Nanobody substitutions against a caspase b-like protein from Osmeridae

Target, caspase b-like isoform X2 (possibly a single domain of it): MATFKLLKILEGLELKELKEFQWHLCQGADSFEAIPRGRMERLDRQDTVDLMVRKWPENAKAVTLEILRKMDQNGLAERLVVQSRA

Starting nanobody, a VHH of 117 residues: EVQLVESGGGLVQPGGSLRLSCVGSGRGFGLYSVGWYRQAPGQEPEFLARISPSGKTDYADSVKGRFTISRDLAKSTVYLQMDYLKPEDTAVYYCNALDESLFEDAWGQGTQVTVSS

Predicted structure:
């Protein structure tokens, strides 16, 4: 369920934007540890979500939100927020 | 554990104005970003505006220039000033408080806005 919801968000990124998202995963932040660059090459959207959910089972949404904000993808960030409304 | 109560909805004529309030209770409300959404029957929720703990704002293109989000930390309240209202603005309006670093949020129960002659 979380994997499907995050995939819907990443489907909103164009290919260039997906590569930027992946770049942020490789850089890391104060809130999350970087993913090694070698694991990121040639990954599609589904692969990227699977990797994030495996690495951060409870925090993949927070990591995604942080990256989307850094990319000024506020529309997608708000779609992620509204998904939490049960 | 933040709890939110929206108020300020009602019936207004086209071209009129309303100010919605989102009152937060619970510790640390000032540390949450707060957003407004609306949902009309049969439609998906629509993002309107968000204000960060530091006061940075973001607006959906559909409401820029007509809606203004603001925050009064002393009153634990976030406002949505809505001007030049149109029938298309008719919806239930919801506020959302979000701790973005932990992805923890709360939603209010909604306030109805009806714009009709």
């Amino acid at each position: 369920m979380a994997t499907f919801k995050l995939l819907k968000i990443l489907e909103g990124l164009e290919l260039k934007e997906l590569k930027e998202f992946q770049w942020h995963l490789c850089q890391g932040a104060d809130s999350f540890e970087a993913i090694p660059r070698g694991r990121m090459e040639r990954l599609d959207r589904q692969d990227t979500v699977d990797l994030m959910v495996r690495k951060w089972p409870e925090n993949a949404k927070a990591v995604t939100l942080e990256i989307l904000r850094k990319m000024d993808q506020n529309g997608l960030a708000e779609r992620l927020v509204v998904q939490s409304r049960a | 554990e933040v709890q939110l109560v929206e108020s300020g909805g009602g019936l207004v004529q086209p071209g009129g104005s309303l100010r919605l309030s989102c009152v937060g209770s619970g510790r640390g409300f000032g540390l949450y970003s707060v957003g407004w959404y609306r949902q009309a029957p049969g439609q998906e929720p629509e993002f309107l505006a968000r204000i960060s703990p530091s006061g940075k704002t973001d607006y959906a293109d559909s409401v820029k220039g007509r809606f203004t989000i603001s925050r009064d930390l002393a009153k634990s309240t976030v406002y949505l000033q809505m001007d030049y209202l149109k029938p298309e603005d008719t919806a239930v309006y919801y506020c959302n408080a979000l701790d973005e670093s932990l992805f923890e949020d709360a939603w209010g129960q909604g306030t109805q806005v009806t714009v009709s002659s």

The site was a mostly helical patch of the target. In the starting model, the nanobody's framework residues Y37, P45, F47, Y94 and W107 covered target E78, V81, V82 and R85. CDR2 faced target R69, N74 and E78, while CDR3 lay along K61, A62, L65, R69, L80 and S84.

All structures and changes in binding described here were predicted by computation, and none was measured. Numbering runs sequentially along each chain and follows no antibody scheme. In each round, a script made a substitution in the working design, meaning the best nanobody so far, and the variant was compared with it.

Round 1. L98→Y altered a CDR3 leucine that grazed target L65 and V81. Predicted affinity was far lower, and the starting sequence remained the working design. The variant could not be placed reliably on the target. A tyrosine may have been too large and polar for the space beside these aliphatic side chains.

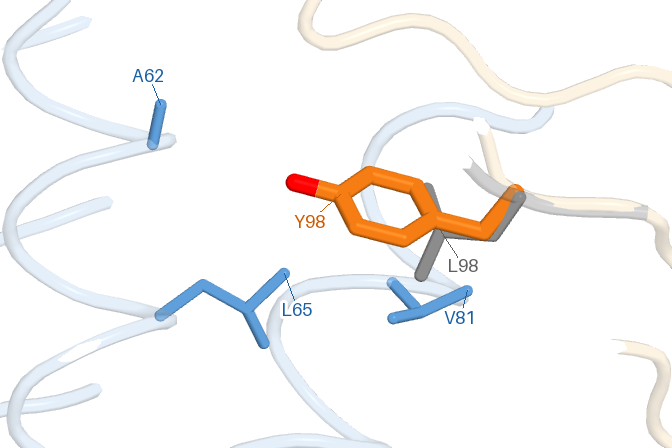
L98→Y overlaid on the earlier design's pose near target A62, L65 and V81, with the old side chain gray, the new one orange and target residues blue. Throughout, dashed lines are the polar contacts of just the one model drawn; the text counts only contacts that most of the models share.

Round 2. G55→L added a side chain at a CDR2 position that had no consistent contact with the target. The variant performed about the same in silico and was not kept. The leucine also stayed clear of the target, so its hydrophobic surface presumably had nothing to bury against.

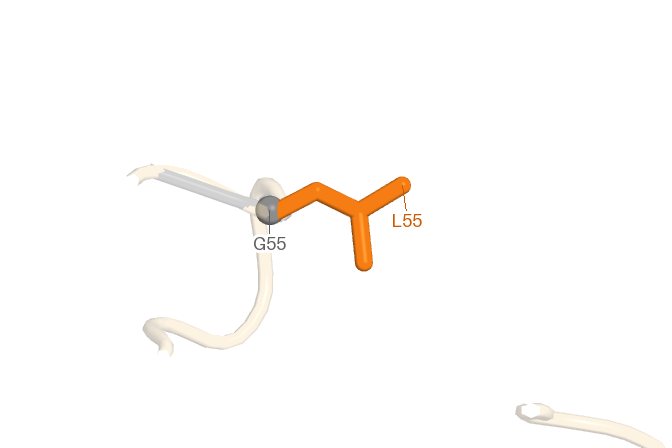
G55→L, with no target residue near enough to be drawn.

Round 3. R50→W replaced a CDR2 arginine that lay against target E78 and formed a salt bridge with it, while also sitting near the like charge of target R69. The substitution was predicted to diminish binding greatly and was discarded. No dependable model of the complex emerged. Tryptophan cannot pair with an acidic side chain as arginine does, which was a likely cause, and its bulk may have added to the cost.

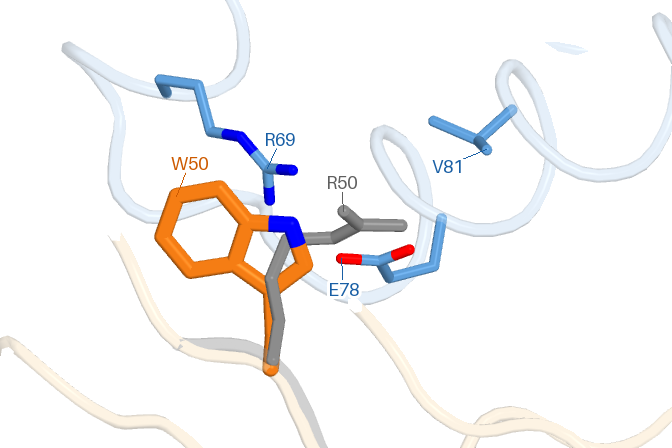
R50→W superimposed on the earlier design's pose, with target R69, E78 and V81.

Round 4. L102→Y changed a CDR3 leucine that only brushed target A62. This variant underperformed by a wide margin in silico and was dropped. Its position on the target was uncertain, and the leucine's marginal contact did not explain so large an effect.

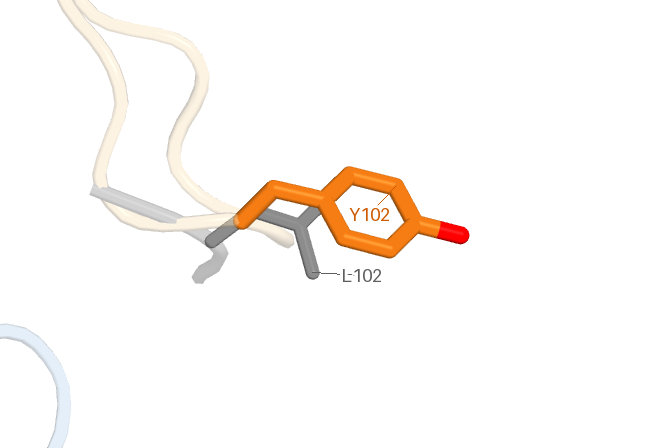
L102→Y laid onto the earlier design's pose, with no target residue within drawing range.

Round 5. D99→R reversed the charge of a CDR3 residue that made no lasting contact with the target. Predicted affinity was higher, and the variant became the working design. The arginine made no lasting contact either, so any explanation was indirect. In a loop that also carried the acidic E100, E104 and D105, it may have eased internal repulsion or favored a shape suited to the site.

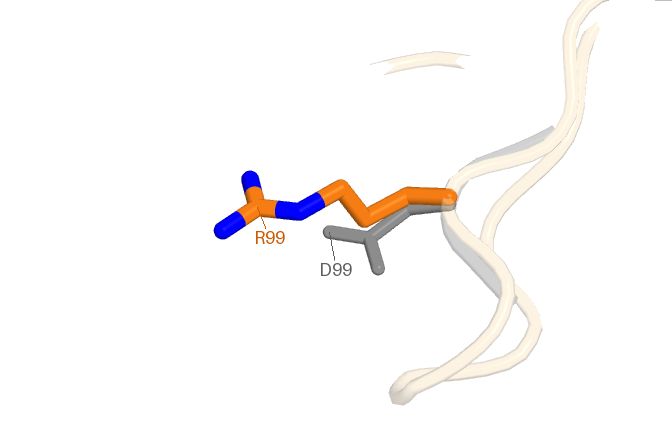
D99→R, with no target residue close enough to appear.

Round 6. F103→M replaced the CDR3 phenylalanine that nestled against target K61, A62, L65, L80, V81 and S84 in the working design. The variant underperformed in silico, so the phenylalanine stayed. Methionine still met K61, A62 and L65 but no longer reached L80, V81 or S84. Although hydrophobic, its slim, flexible chain probably filled this largely nonpolar patch less well than a flat ring.

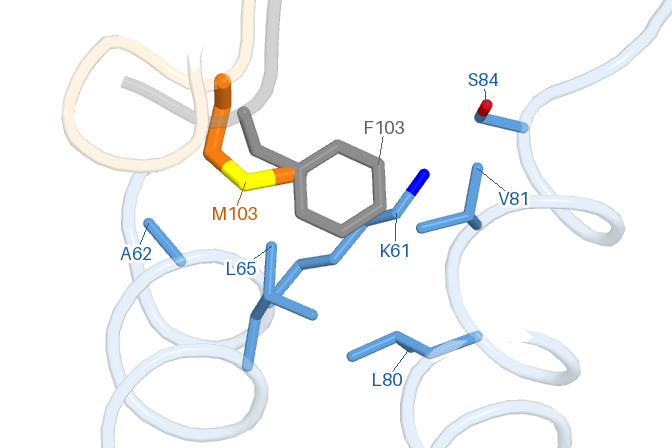
F103→M among target K61, A62, L65, L80, V81 and S84.

Round 7. L102→F again changed the CDR3 leucine in light contact with target A62. Predicted affinity was essentially unchanged, and the leucine was retained. Phenylalanine skimmed A62 in the same way. An aromatic ring was therefore tolerated here, which suggested that tyrosine's hydroxyl had been the difficulty in round 4, although that variant also lacked D99→R.

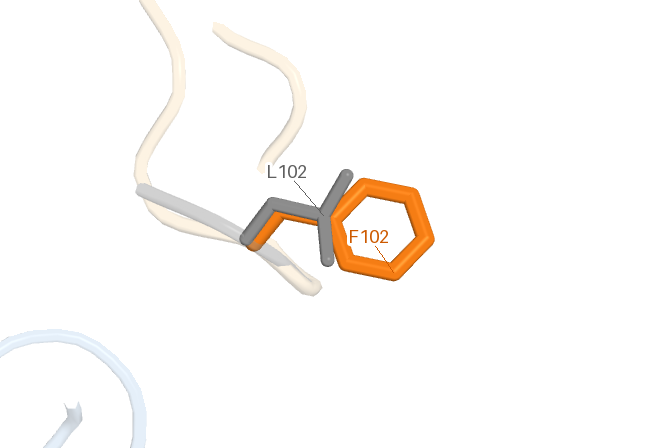
L102→F, with no target residue near enough to be shown.

Round 8. N96→M put a longer, nonpolar side chain in place of a CDR3 asparagine that just reached target V81. It was predicted to diminish binding and was not adopted. Methionine sat more fully against V81, so the contacts alone did not account for the result. The asparagine may have helped support the base of the loop, a role that added hydrophobic contact would not replace.

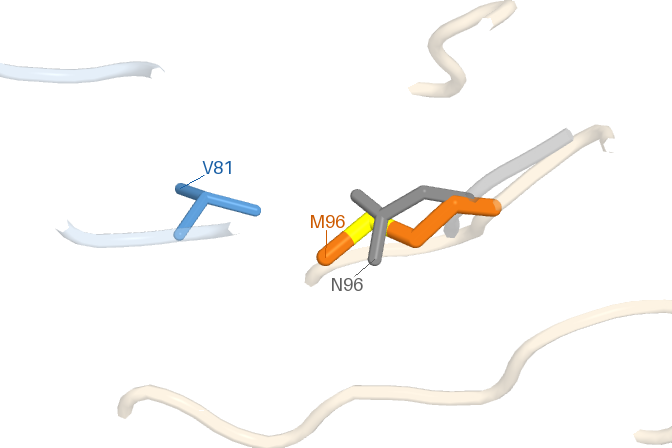
N96→M beside target V81.

Round 9. E100→W removed a CDR3 glutamate that rested on target L65 and formed a salt bridge with target R69. Predicted affinity was much lower, and the glutamate stayed. The variant yielded no trustworthy binding arrangement. Glutamate offered both a short nonpolar stretch for L65 and a negative charge for R69, and a bulky neutral ring probably could not serve both purposes.

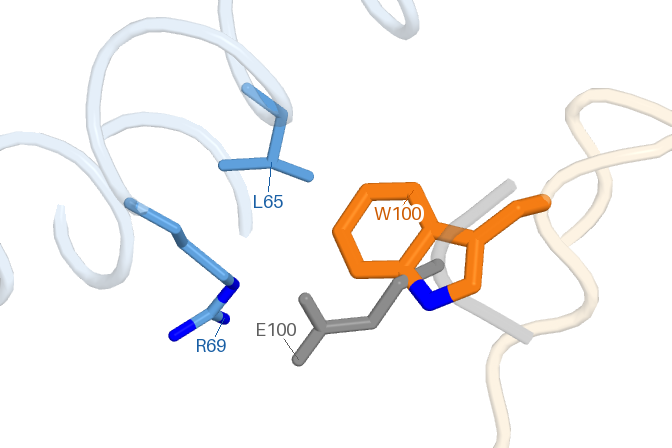
E100→W with target L65 and R69.

Round 10. D105→Q exchanged a CDR3 aspartate for a longer, neutral amide. The aspartate had hydrogen-bonded to target S84 in the starting model, but in the working design it only grazed V81 and S84. The variant outperformed in silico and became the working design, now carrying D99→R / D105→Q. Glutamine formed a hydrogen bond to the backbone of V81, while nanobody F103 lost its contact with that residue. The extra reach and an amide able to donate a hydrogen bond, which a charged aspartate cannot do, likely explained the gain.

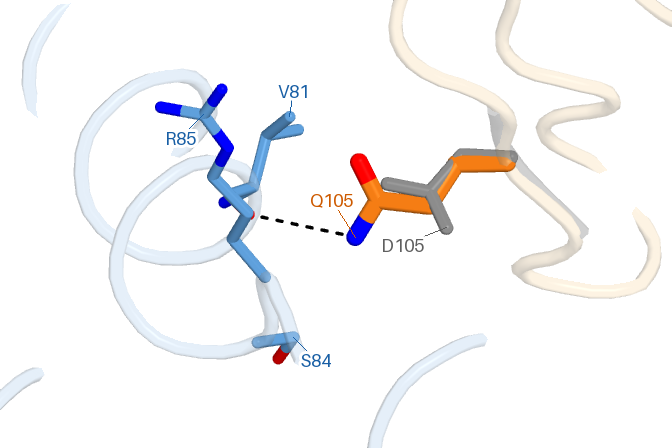
D105→Q near target V81, S84 and R85.

Round 11. D58→N neutralized a CDR2 aspartate that lay against target N74. The substitution was predicted to leave binding about where it was, and it was not carried forward. Asparagine, nearly identical in shape, kept the N74 contact. The negative charge therefore seemed to matter little at this position.

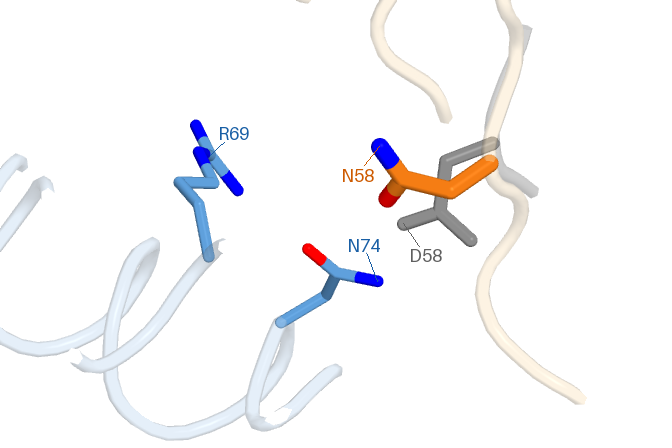
D58→N with target R69 and N74.

Round 12. G55→L was made again, this time in the design carrying D99→R / D105→Q, where the CDR2 glycine still had no regular target contact. Predicted affinity hardly moved, and the glycine remained. As in round 2, the leucine found no partner, consistent with a position outside the interface.

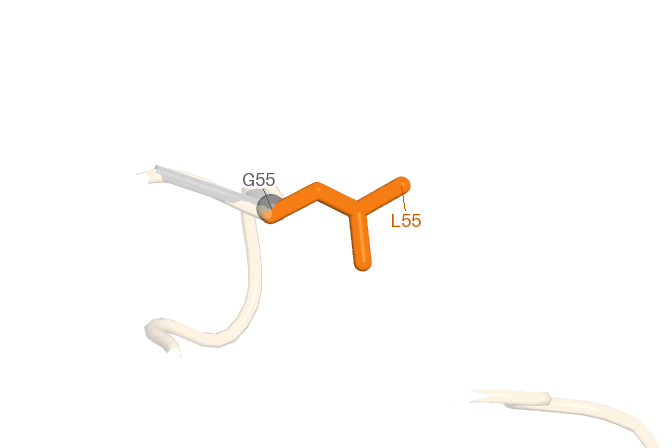
G55→L in the later design, with no target residue within drawing range.

Round 13. E104→I swapped an acidic CDR3 residue with no persistent target contact for a branched hydrophobic one. In silico, the variant was level with the working design and did not replace it. Isoleucine did not engage the target either. Removing negative charge from this loop was evidently not enough in itself to raise predicted affinity.

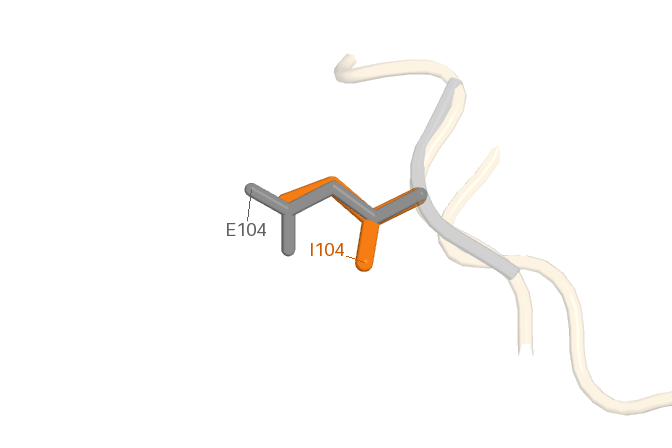
E104→I, with no target residue close enough to be drawn.

Round 14. F103→R introduced a positive charge in place of the CDR3 ring that contacted target K61, A62, L65, L80 and S84. The variant underperformed severely in silico and was set aside. Arginine left that patch and hydrogen-bonded to target N59, while nanobody L102 came against target K61, L65 and V81. Nanobody E100 lost both its L65 contact and its salt bridge to R69, and Q105 lost its bond to the V81 backbone. A charged side chain was probably a poor match for the nonpolar surface, and the loop appeared to rearrange as a result.

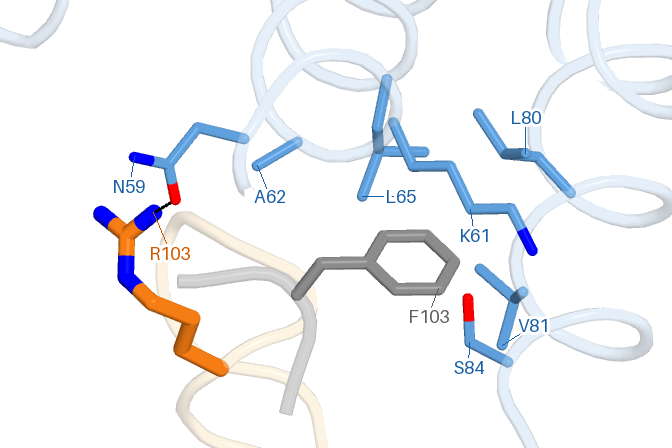
F103→R with target N59, K61, A62, L65, L80, V81 and S84.

Round 15. R50→S shortened the CDR2 arginine that paired with target E78 and lay near target R69. A large drop in affinity was predicted, so the arginine was kept. Serine had no steady hold on the target, and nanobody D58 lost its contact with target N74. Since a small residue fared badly, as tryptophan had, the missing salt bridge was a likelier common cause than crowding.

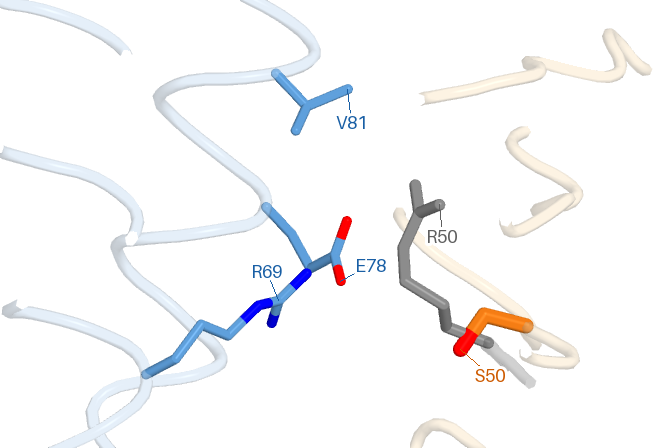
R50→S near target R69, E78 and V81.

Round 16. R50→Q placed a fairly long but uncharged polar residue at the same CDR2 position, where arginine bridged to target E78. It was predicted to diminish binding sharply and was not retained. Glutamine hydrogen-bonded to target R69, but the E78 interaction was gone, as was the contact between nanobody D58 and target N74. Pairing with E78 was apparently worth much more than gaining that hydrogen bond and relieving the repulsion from R69.

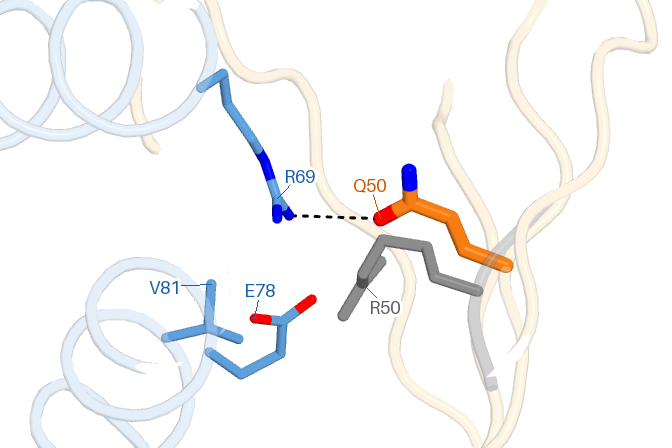
R50→Q alongside target R69, E78 and V81.

Round 17. F103→W enlarged the CDR3 ring that sat against target K61, A62, L65, L80 and S84. Predicted affinity was far lower, and the working design stood. Tryptophan touched the same residues, and nanobody W107 gained contact with target V81, but Q105 lost its hydrogen bond to the V81 backbone. These changes did not clearly account for the size of the drop. The larger ring may have fitted awkwardly and shifted its neighbors.

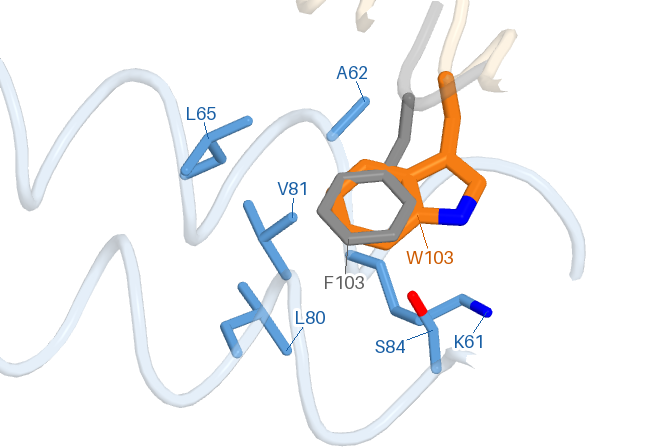
F103→W among target K61, A62, L65, L80, V81 and S84.

The best design overall carried D99→R / D105→Q. It far outperformed the starting nanobody in silico, and its interface was modelled with confidence.

Final nanobody: EVQLVESGGGLVQPGGSLRLSCVGSGRGFGLYSVGWYRQAPGQEPEFLARISPSGKTDYADSVKGRFTISRDLAKSTVYLQMDYLKPEDTAVYYCNALRESLFEQAWGQGTQVTVSS

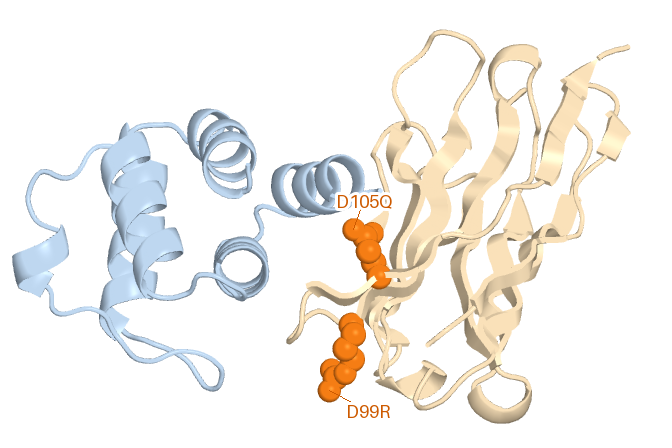
The whole final complex, with the target pale blue, the nanobody pale orange and the side chains that differ from the start as orange spheres.

Taken together, the predictions favored a binder with two salt bridges and a well-fitted hydrophobic anchor. Nanobody position 50 called for arginine opposite target E78, and position 100 for glutamate opposite target R69. Position 103 did best with phenylalanine against target K61, A62, L65, L80 and S84. Glutamine was preferred at 105, where it reached the backbone of target V81, and arginine at 99, despite making no steady contact. Around these, nanobody L98 met target L65, and the untested framework residues Y37, P45, F47 and W107 covered target E78, V82 and R85.

The predictions argued against giving up either salt bridge, against a slimmer, larger or charged residue at nanobody position 103, and against tyrosine at 98 or 102 and methionine at 96. Leucine at 55, asparagine at 58, phenylalanine at 102 and isoleucine at 104 were tolerated but brought no predicted benefit.